# Side-chain swaps in a nanobody against RNA polymerase sigma-70

Our target is RNA polymerase subunit sigma-70 from Bacteroidota.

Target sequence: MPNLINNTSDTTLIALIKDGDSSAFRQLVDRYKDVSLSLAFSILKDSDIAEDALQESFLKVYKNIHKFRAKASFATWLYRIVVNTSIKEAMKMLKSDEALLLQLYYLSELSVKEIMLVTKFKRSKVKVTLHRGRENLRLVLGNILGEEIELLL

Starting nanobody, numbered sequentially along the chain: QVQLVESGGGLVQPGGSLRLSCAASGFTVDLYSFAWFRQAPGKEREGVSWLNGFSGRTTYVDSVKDRFTISRHNANNTVYLQMNMLKPEDTAIYYCAAVDFLSKARGADEFDYWGQGTQVTVSS

Structure prediction before any mutation:
């Protein structure tokens, strides 16, 4: 029988959340908040920006909880959302062309040719801007996520 | 069912203090974010202070920073606004507002629940 105290399983909380129980969602947030904040902070290096990314991450969890299929643990699914949200926030710290092209190439998965069509940039500008954008993103992130960016994107 | 009731307004001299209370019923305060808004005669309602229910962080408009403090007290299900060093320009009707704790609400149109307001008058 489900237990609504602090030891309630993720599976039980998720079922309650799908039934509209806001207190169950608050319990799920409280369970993961400290670890998720530490993860966001390790990426963003700024406590205010990390808090914002974390709140956005849990909003995405809430809106998409019905899509969670338990192919991986809830923690794995949550941490992917936190990482992706934090990388998007880090991209906003770059120059506008760098942020745009990184999003198109890595997040929207457009080819260089497709980016040229959308942006009207020449091939050389696309390649130089992506290279510079990757290096500047690594500087913002402190090289912690260089390999992870490519794996996650 | 969700209800916010403000109290603690009144007449105060410049430099004085007041504490506004926002008693919540029909929900627990830890599931919500809160804000205080104020509206002076002939002016638009403006935000004064915000308490983020997700993070617990508080923010303030510059004109009240370091004079006003928003706080949440879960035991009595109440949100407070401590107002110190009051000025004549702080004269307004003060409103408590609430929204779910996941929302990053700032403007008045982003809050779902409102109290009826309490008058604060700072005589010059």
């Amino acid at each position: 029988m489900p237990n609504l105290i602090n030891n309630t399983s993720d599976t039980t909380l998720i079922a309650l959340i799908k039934d509209g129980d806001s207190s169950a969602f608050r319990q799920l947030v409280d369970r993961y908040k400290d670890v998720s904040l530490s993860l966001a902070f390790s990426i963003l290096k700024d406590s205010d920006i990390a808090e914002d990314a974390l709140q956005e991450s849990f909003l995405k969890v809430y809106k998409n909880i019905h899509k969670f299929r338990a192919k991986a643990s809830f923690a794995t699914w949550l941490y992917r959302i936190v990482v992706n949200t934090s990388i998007k926030e880090a991209m906003k710290m770059l120059k506008s062309d760098e942020a745009l092209l990184l999003q198109l190439y890595y997040l929207s998965e457009l080819s260089v040719k497709e980016i040229m069509l959308v942006t009207k940039f020449k091939r050389s500008k696309v390649k130089v801007t992506l290279h510079r954008g990757r290096e500047n993103l690594r500087l913002v992130l402190g090289n912690i996520l260089g390999e992870e960016i490519e794996l996650l994107l | 069912q969700v209800q916010l009731v403000e109290s603690g307004g009144g007449l105060v001299q410049p430099g004085g203090s007041l504490r506004l209370s926002c008693a919540a019923s029909g929900f627990t305060v830890d599931l919500y974010s809160f804000a205080w808004f104020r509206q002076a005669p002939g002016k638009e309602r403006e935000g004064v202070s915000w308490l983020n229910g997700f993070s617990g962080r508080t923010t303030y408009v510059d004109s009240v920073k370091d004079r006003f403090t928003i706080s949440r007290h879960n035991a009595n299900n109440t949100v407070y606004l401590q107002m110190n060093m009051l000025k004549p320009e702080d004269t307004a009707i003060y409103y408590c507002a609430a929204v779910d704790f996941l929302s990053k609400a700032r403007g008045a149109d982003e809050f779902d629940y409102w109290g009826q307001g309490t008058q604060v008058t700072v005589s010059s």

All structures and binding effects here are model predictions, and experiments might show something different.

## Design 1: Lys104→Arg, Gly107→Ala and Asp109→Ser

Together, these CDR3 swaps enhance predicted affinity for the target. Binder Lys104 forms a salt bridge with target Asp52 and rests against target Gln55. Arginine keeps both contacts, packs against Asp52 and adds a salt bridge to target Glu56. Nearby, binder Ser103 gains a backbone hydrogen bond to Gln55, while binder Arg57 stops packing against target Asp48.

Arginine's broad guanidinium group can span neighbouring acids, and positions 107 and 109 make no lasting contact before or after. That suggests arginine matters, but we cannot separate the three swaps. All go forward into the current lead.

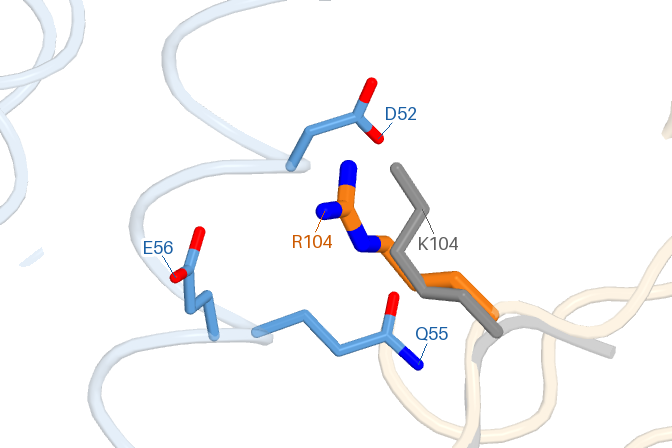
Lys104→Arg beside target Asp52, Gln55 and Glu56, with the old side chain gray, the new one orange and target residues blue. Here and below, any dashes link polar atoms that lie close in one sampled model; the text counts only contacts that most of the models share.

## Design 2: Phe54→Leu

We try Phe54→Leu in CDR2, and binding holds about steady, according to the model. The binder's phenylalanine lies against the target's Val29, Leu54, Gln55 and Phe58, and leucine reaches the same patch. Its backbone hydrogen bond moves from target Lys33 to target Arg26.

Binder Ser55 and Arg57 gain contacts with target Glu51, but salt bridges from binder Arg57 to target Asp52 and binder Arg104 to target Glu56 disappear. These changes may roughly cancel. The current lead keeps Phe54.

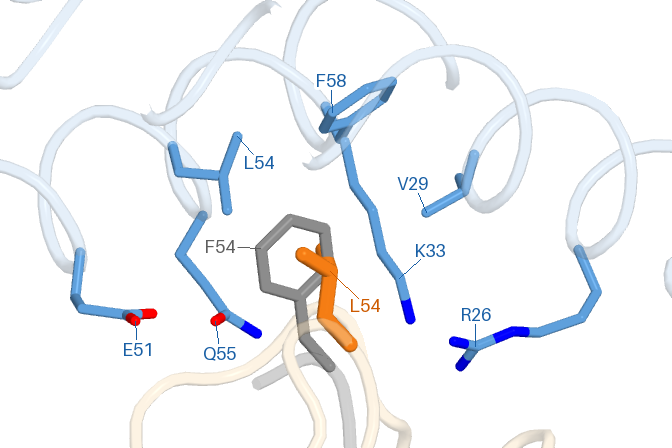
Phe54→Leu among target Arg26, Val29, Lys33, Leu54, Gln55 and Phe58.

## Design 3: Ser55→Arg

Carrying Ser55→Arg, the binder is expected to attach far less firmly. The serine only grazes target Lys33 and Glu51, and with arginine the model cannot place the binder reliably. You might imagine a salt bridge to Glu51, but this long, positive side chain could also crowd the site or repel Lys33. We keep serine.

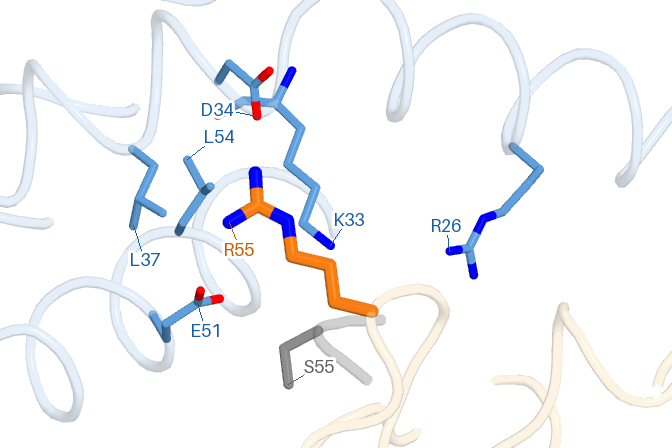
Ser55→Arg laid onto the earlier design's pose, near target Arg26, Lys33, Asp34 and Glu51.

## Design 4: Asp30→Asn, Ser55→Gly and Phe101→Leu

If we make these three swaps, the binder is predicted to bind much worse. In the current lead, Asp30 has a backbone hydrogen bond to target Arg26, Ser55 makes little contact, and Phe101 presses against target Phe25, Arg26 and Val29.

The variant gives no trustworthy structure to compare. Losing the aromatic ring is a plausible cause, though the lost charge or glycine's flexibility could contribute. We keep none of them.

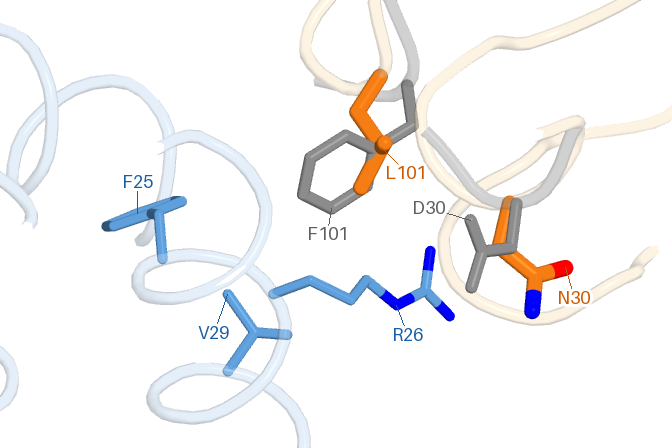
Phe101→Leu and Asp30→Asn overlaid on the earlier design's pose, with target Phe25, Arg26 and Val29.

## Design 5: Asn52→Asp

Computed against the current lead, Asn52→Asp is strongly negative for binding. Binder Asn52 hydrogen-bonds to target Gln55; with aspartate, the binding arrangement becomes uncertain. The shapes are nearly identical, but aspartate lacks the amide's hydrogen-bond donor and brings negative charge near target Glu51. Either difference could be costly, and Asn52 stays.

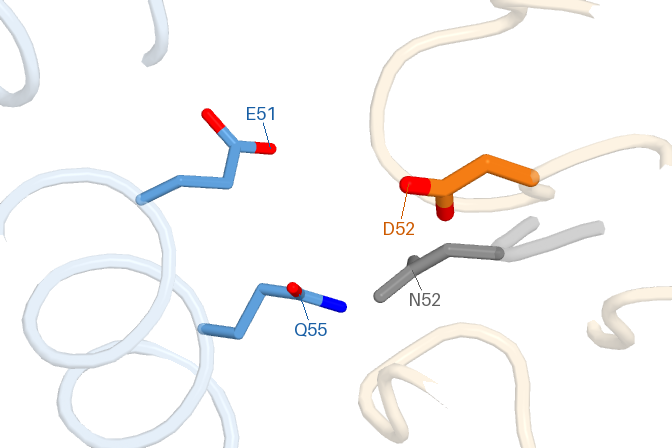
Asn52→Asp with target Glu51 and Gln55.

## Design 6: Asp30→Thr, Phe101→Gly and Leu102→Asn

With these swaps on the binder, predicted binding is sharply down from the current lead. Binder Leu102 sits against target Phe25, Phe58, Leu59 and Tyr62, extending the patch covered by binder Phe101. Glycine removes one hydrophobic side chain and asparagine makes the other polar, which probably explains why no convincing complex emerges. We cannot isolate the effect of replacing Asp30, with its backbone bond to target Arg26. All three are dropped.

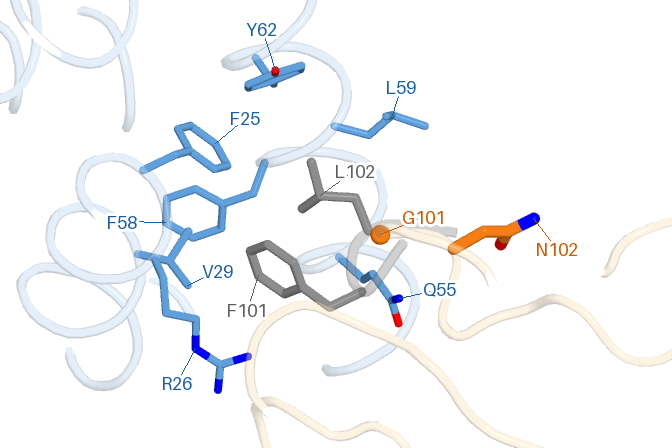
Phe101→Gly and Leu102→Asn laid onto the earlier design's pose, facing target Phe25, Val29, Phe58, Leu59 and Tyr62.

## Design 7: Ser55→Asn

The Ser55→Asn swap enhances predicted affinity. Where serine only brushes the surface, asparagine hydrogen-bonds to target Glu51 and packs against it. Binder Phe54 also gains a backbone hydrogen bond to target Arg26. The amide seems to offer just enough reach, without the bulk and charge of the arginine we saw earlier. Asn55 joins the current lead.

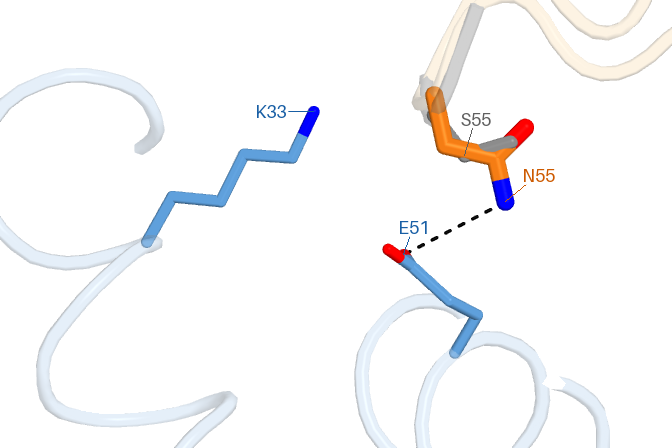
Ser55→Asn beside target Lys33 and Glu51.

## Design 8: Phe54→Met

We try Phe54→Met, and modelled binding drops. Methionine still touches the target's Val29, Leu54 and Gln55, but loses both the packing against target Phe58 and the backbone bond to target Lys33. Binder Arg72 also ends up near target Arg26, bringing like charges together. A flexible chain may fill this patch less well than a flat ring. Phe54 stays.

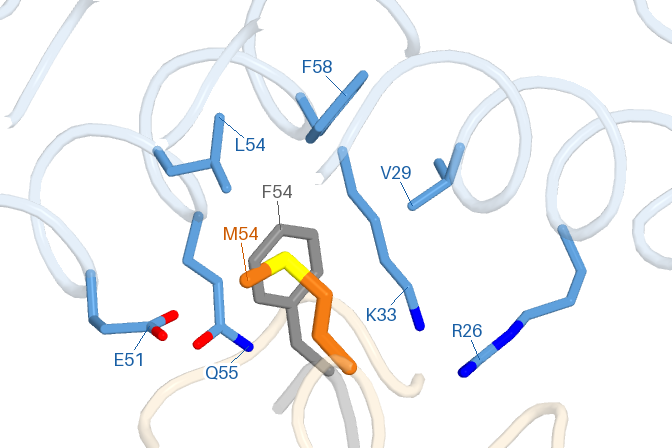
Phe54→Met among target Arg26, Val29, Lys33, Leu54, Gln55 and Phe58.

## Design 9: Asn52→Leu

Carrying Asn52→Leu, the binder is predicted to attach less firmly. Leucine's side chain cannot make the hydrogen bond to target Gln55 and finds no stable partner.

The surrounding contacts change too. Binder Phe54 and Arg57 gain contacts with target Glu51, and Phe54 adds a backbone bond to Gln55. However, binder Gly53, Phe54 and Asn55 lose hydrogen bonds to target Arg26, Lys33 and Glu51, respectively. Asn52 may therefore help organize the loop, and we retain it.

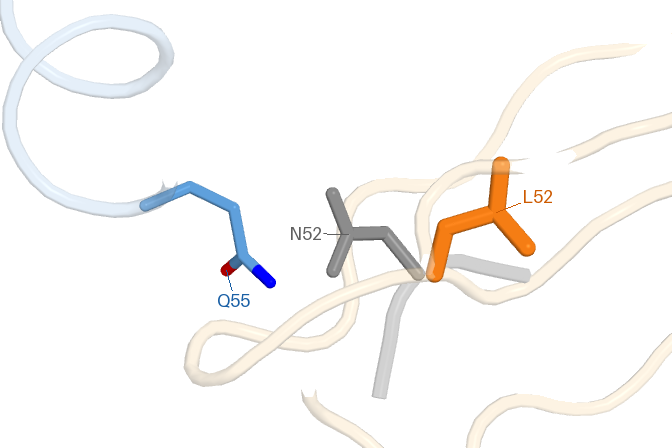
Asn52→Leu next to target Gln55.

## Design 10: Asn55→His

If we make Asn55→His, the binder is expected to bind worse. Histidine still leans on target Glu51, but hydrogen-bonds to target Asp52 instead. Binder Arg57 gains a salt bridge to Glu51, while binder Phe54 loses its backbone bond to target Arg26. Both hydrogen bonds that arrived with asparagine are gone, and the replacements apparently do not compensate. The current lead keeps Asn55.

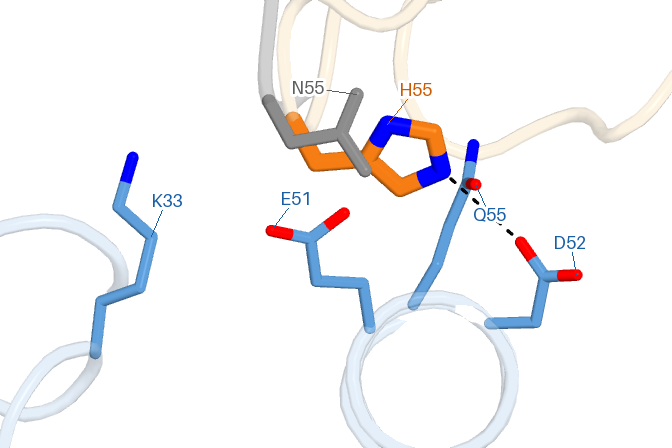
Asn55→His with target Lys33, Glu51, Asp52 and Gln55.

## Design 11: Asn52→Lys, Gly53→Asn and Leu102→Trp

Computed against the current lead, this combination is heavily negative for binding. It enlarges three interface residues: Asn52, which bonds to target Gln55; Gly53, whose backbone bonds to target Arg26; and Leu102, on the hydrophobic patch. Crowding is a reasonable guess, but without a dependable structure we cannot assign blame. The current lead is unchanged.

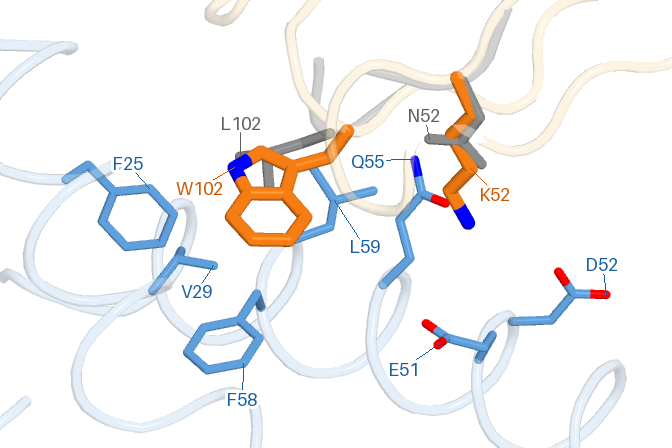
Leu102→Trp and Asn52→Lys overlaid on the earlier design's pose, near target Phe25, Glu51, Gln55, Phe58 and Leu59.

## Design 12: Asp30→Glu, Phe54→Thr and Leu102→Ile

With this trio on the binder, predicted binding falls far below the current lead's. Binder Phe54 and Leu102 both normally meet target Phe58, and the variant has no reliable placement. Small, polar threonine may be a poor substitute for the ring. The other swaps preserve charge or hydrophobicity, but this design alone cannot tell us their effects. We set it aside.

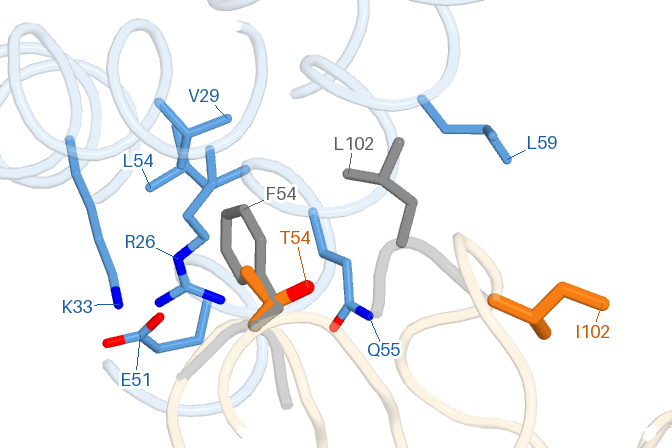
Leu102→Ile and Phe54→Thr laid onto the earlier design's pose, with target Val29, Leu54, Gln55 and Leu59.

## Design 13: Leu102→Ile

On its own, Leu102→Ile enhances predicted affinity. Isoleucine keeps the packing against target Phe25, Phe58 and Leu59 and the backbone bond to target Gln55. It gives up target Tyr62, and binder Phe101 loses its own backbone bond to Gln55.

These contacts do not explain the gain; perhaps branching nearer the backbone steadies the loop. Ile102 enters the current lead, and we can infer that it was probably not the main problem in the previous design.

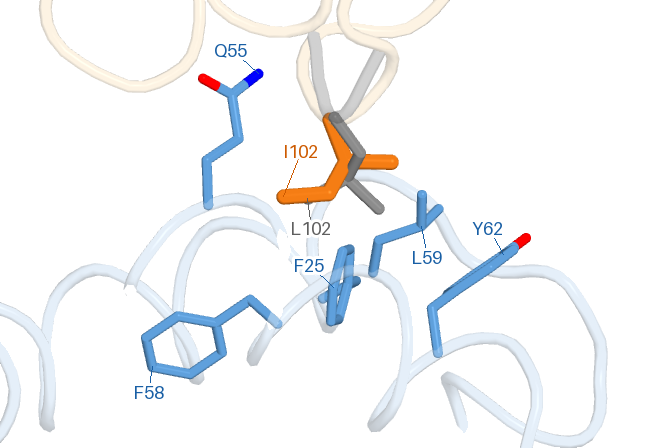
Leu102→Ile against target Phe25, Gln55, Phe58, Leu59 and Tyr62.

## Design 14: Phe54→Leu

We try Phe54→Leu again, now alongside Asn55 and Ile102, and binding drops in the model. Leucine holds only target Gln55, losing the target's Val29, Leu54 and Phe58 along with the backbone bond to target Arg26. The same swap was about neutral earlier, so tolerance for a smaller side chain appears to depend on the surrounding residues. We keep Phe54.

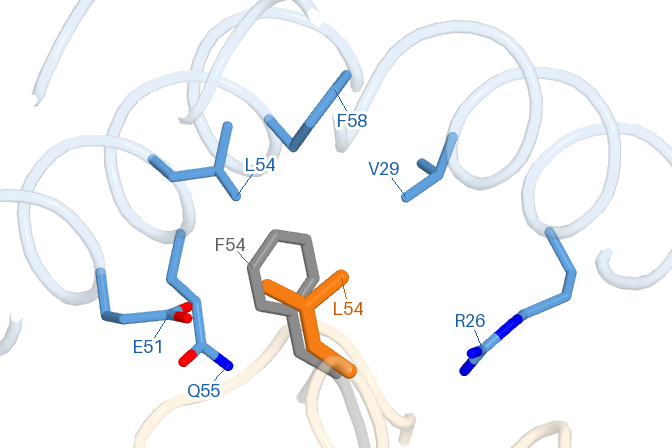
Phe54→Leu with target Arg26, Val29, Glu51, Leu54, Gln55 and Phe58.

## Design 15: Leu31→Phe

Carrying Leu31→Phe in CDR1, the binder is expected to attach much less firmly. Leucine nestles against target Ser22, Ser23 and Arg26, while phenylalanine keeps only the latter two. That small change hardly explains so large a penalty, although a rigid ring may fit this stretch of helix poorly. Leu31 stays.

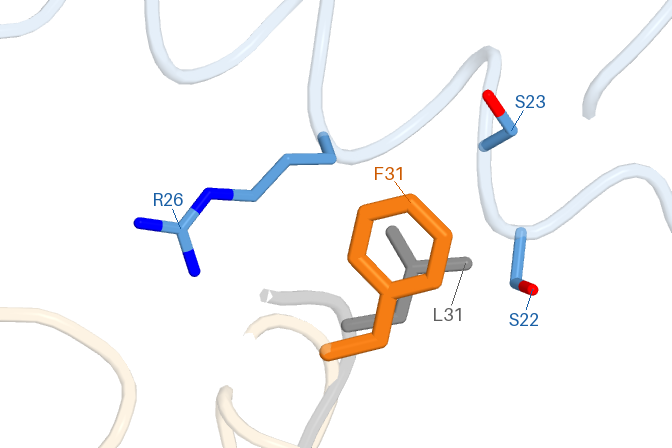
Leu31→Phe beside target Ser22, Ser23 and Arg26.

## Design 16: Asn52→His

If we make Asn52→His, the binder is predicted to bind worse. The hydrogen bond to target Gln55 disappears, and histidine makes no consistent contact in its place. Histidine can form hydrogen bonds, so the position seems to need asparagine's size and geometry as well as its polarity. We keep Asn52.

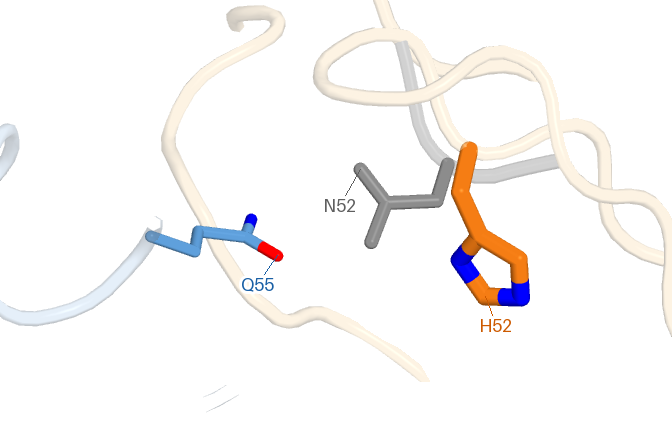
Asn52→His next to target Gln55.

## The final design and what the target wants

The best overall is Design 13, carrying Ser55→Asn, Leu102→Ile, Lys104→Arg, Gly107→Ala and Asp109→Ser. It is predicted to bind far better than the starting nanobody, with moderate confidence in the modelled interface.

Final sequence: QVQLVESGGGLVQPGGSLRLSCAASGFTVDLYSFAWFRQAPGKEREGVSWLNGFNGRTTYVDSVKDRFTISRHNANNTVYLQMNMLKPEDTAIYYCAAVDFISRARAASEFDYWGQGTQVTVSS

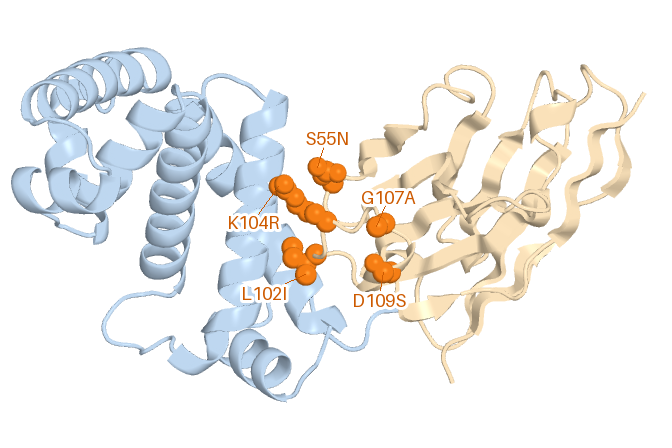
The whole final complex, with the target pale blue, the binder pale orange and side chains that differ from the start as orange spheres.

The predictions favor a hydrophobic centre, with binder Phe54, Phe101 and Ile102 covering the target's Phe25, Val29, Leu54, Phe58 and Leu59. Phenylalanine is the most dependable choice tried at binder position 54, and isoleucine outperforms leucine at 102. The case for Phe101 rests on its contacts and on combined swaps. Beside target Ser22 and Ser23, leucine is preferred at binder position 31.

Around that centre, they favor compact, neutral amides: binder Asn52 for target Gln55 and binder Asn55 for target Glu51, with binder Gly53 bonding through its backbone to target Arg26. Arginines face the acidic edge. In the final model, binder Arg57 forms salt bridges with target Asp48 and Asp52, while binder Arg104 retains only its packing against target Asp52 and Gln55.

On the binder, the predictions argue against replacing Asn52, putting larger residues at 31 or 55, and stripping hydrophobic side chains from the centre.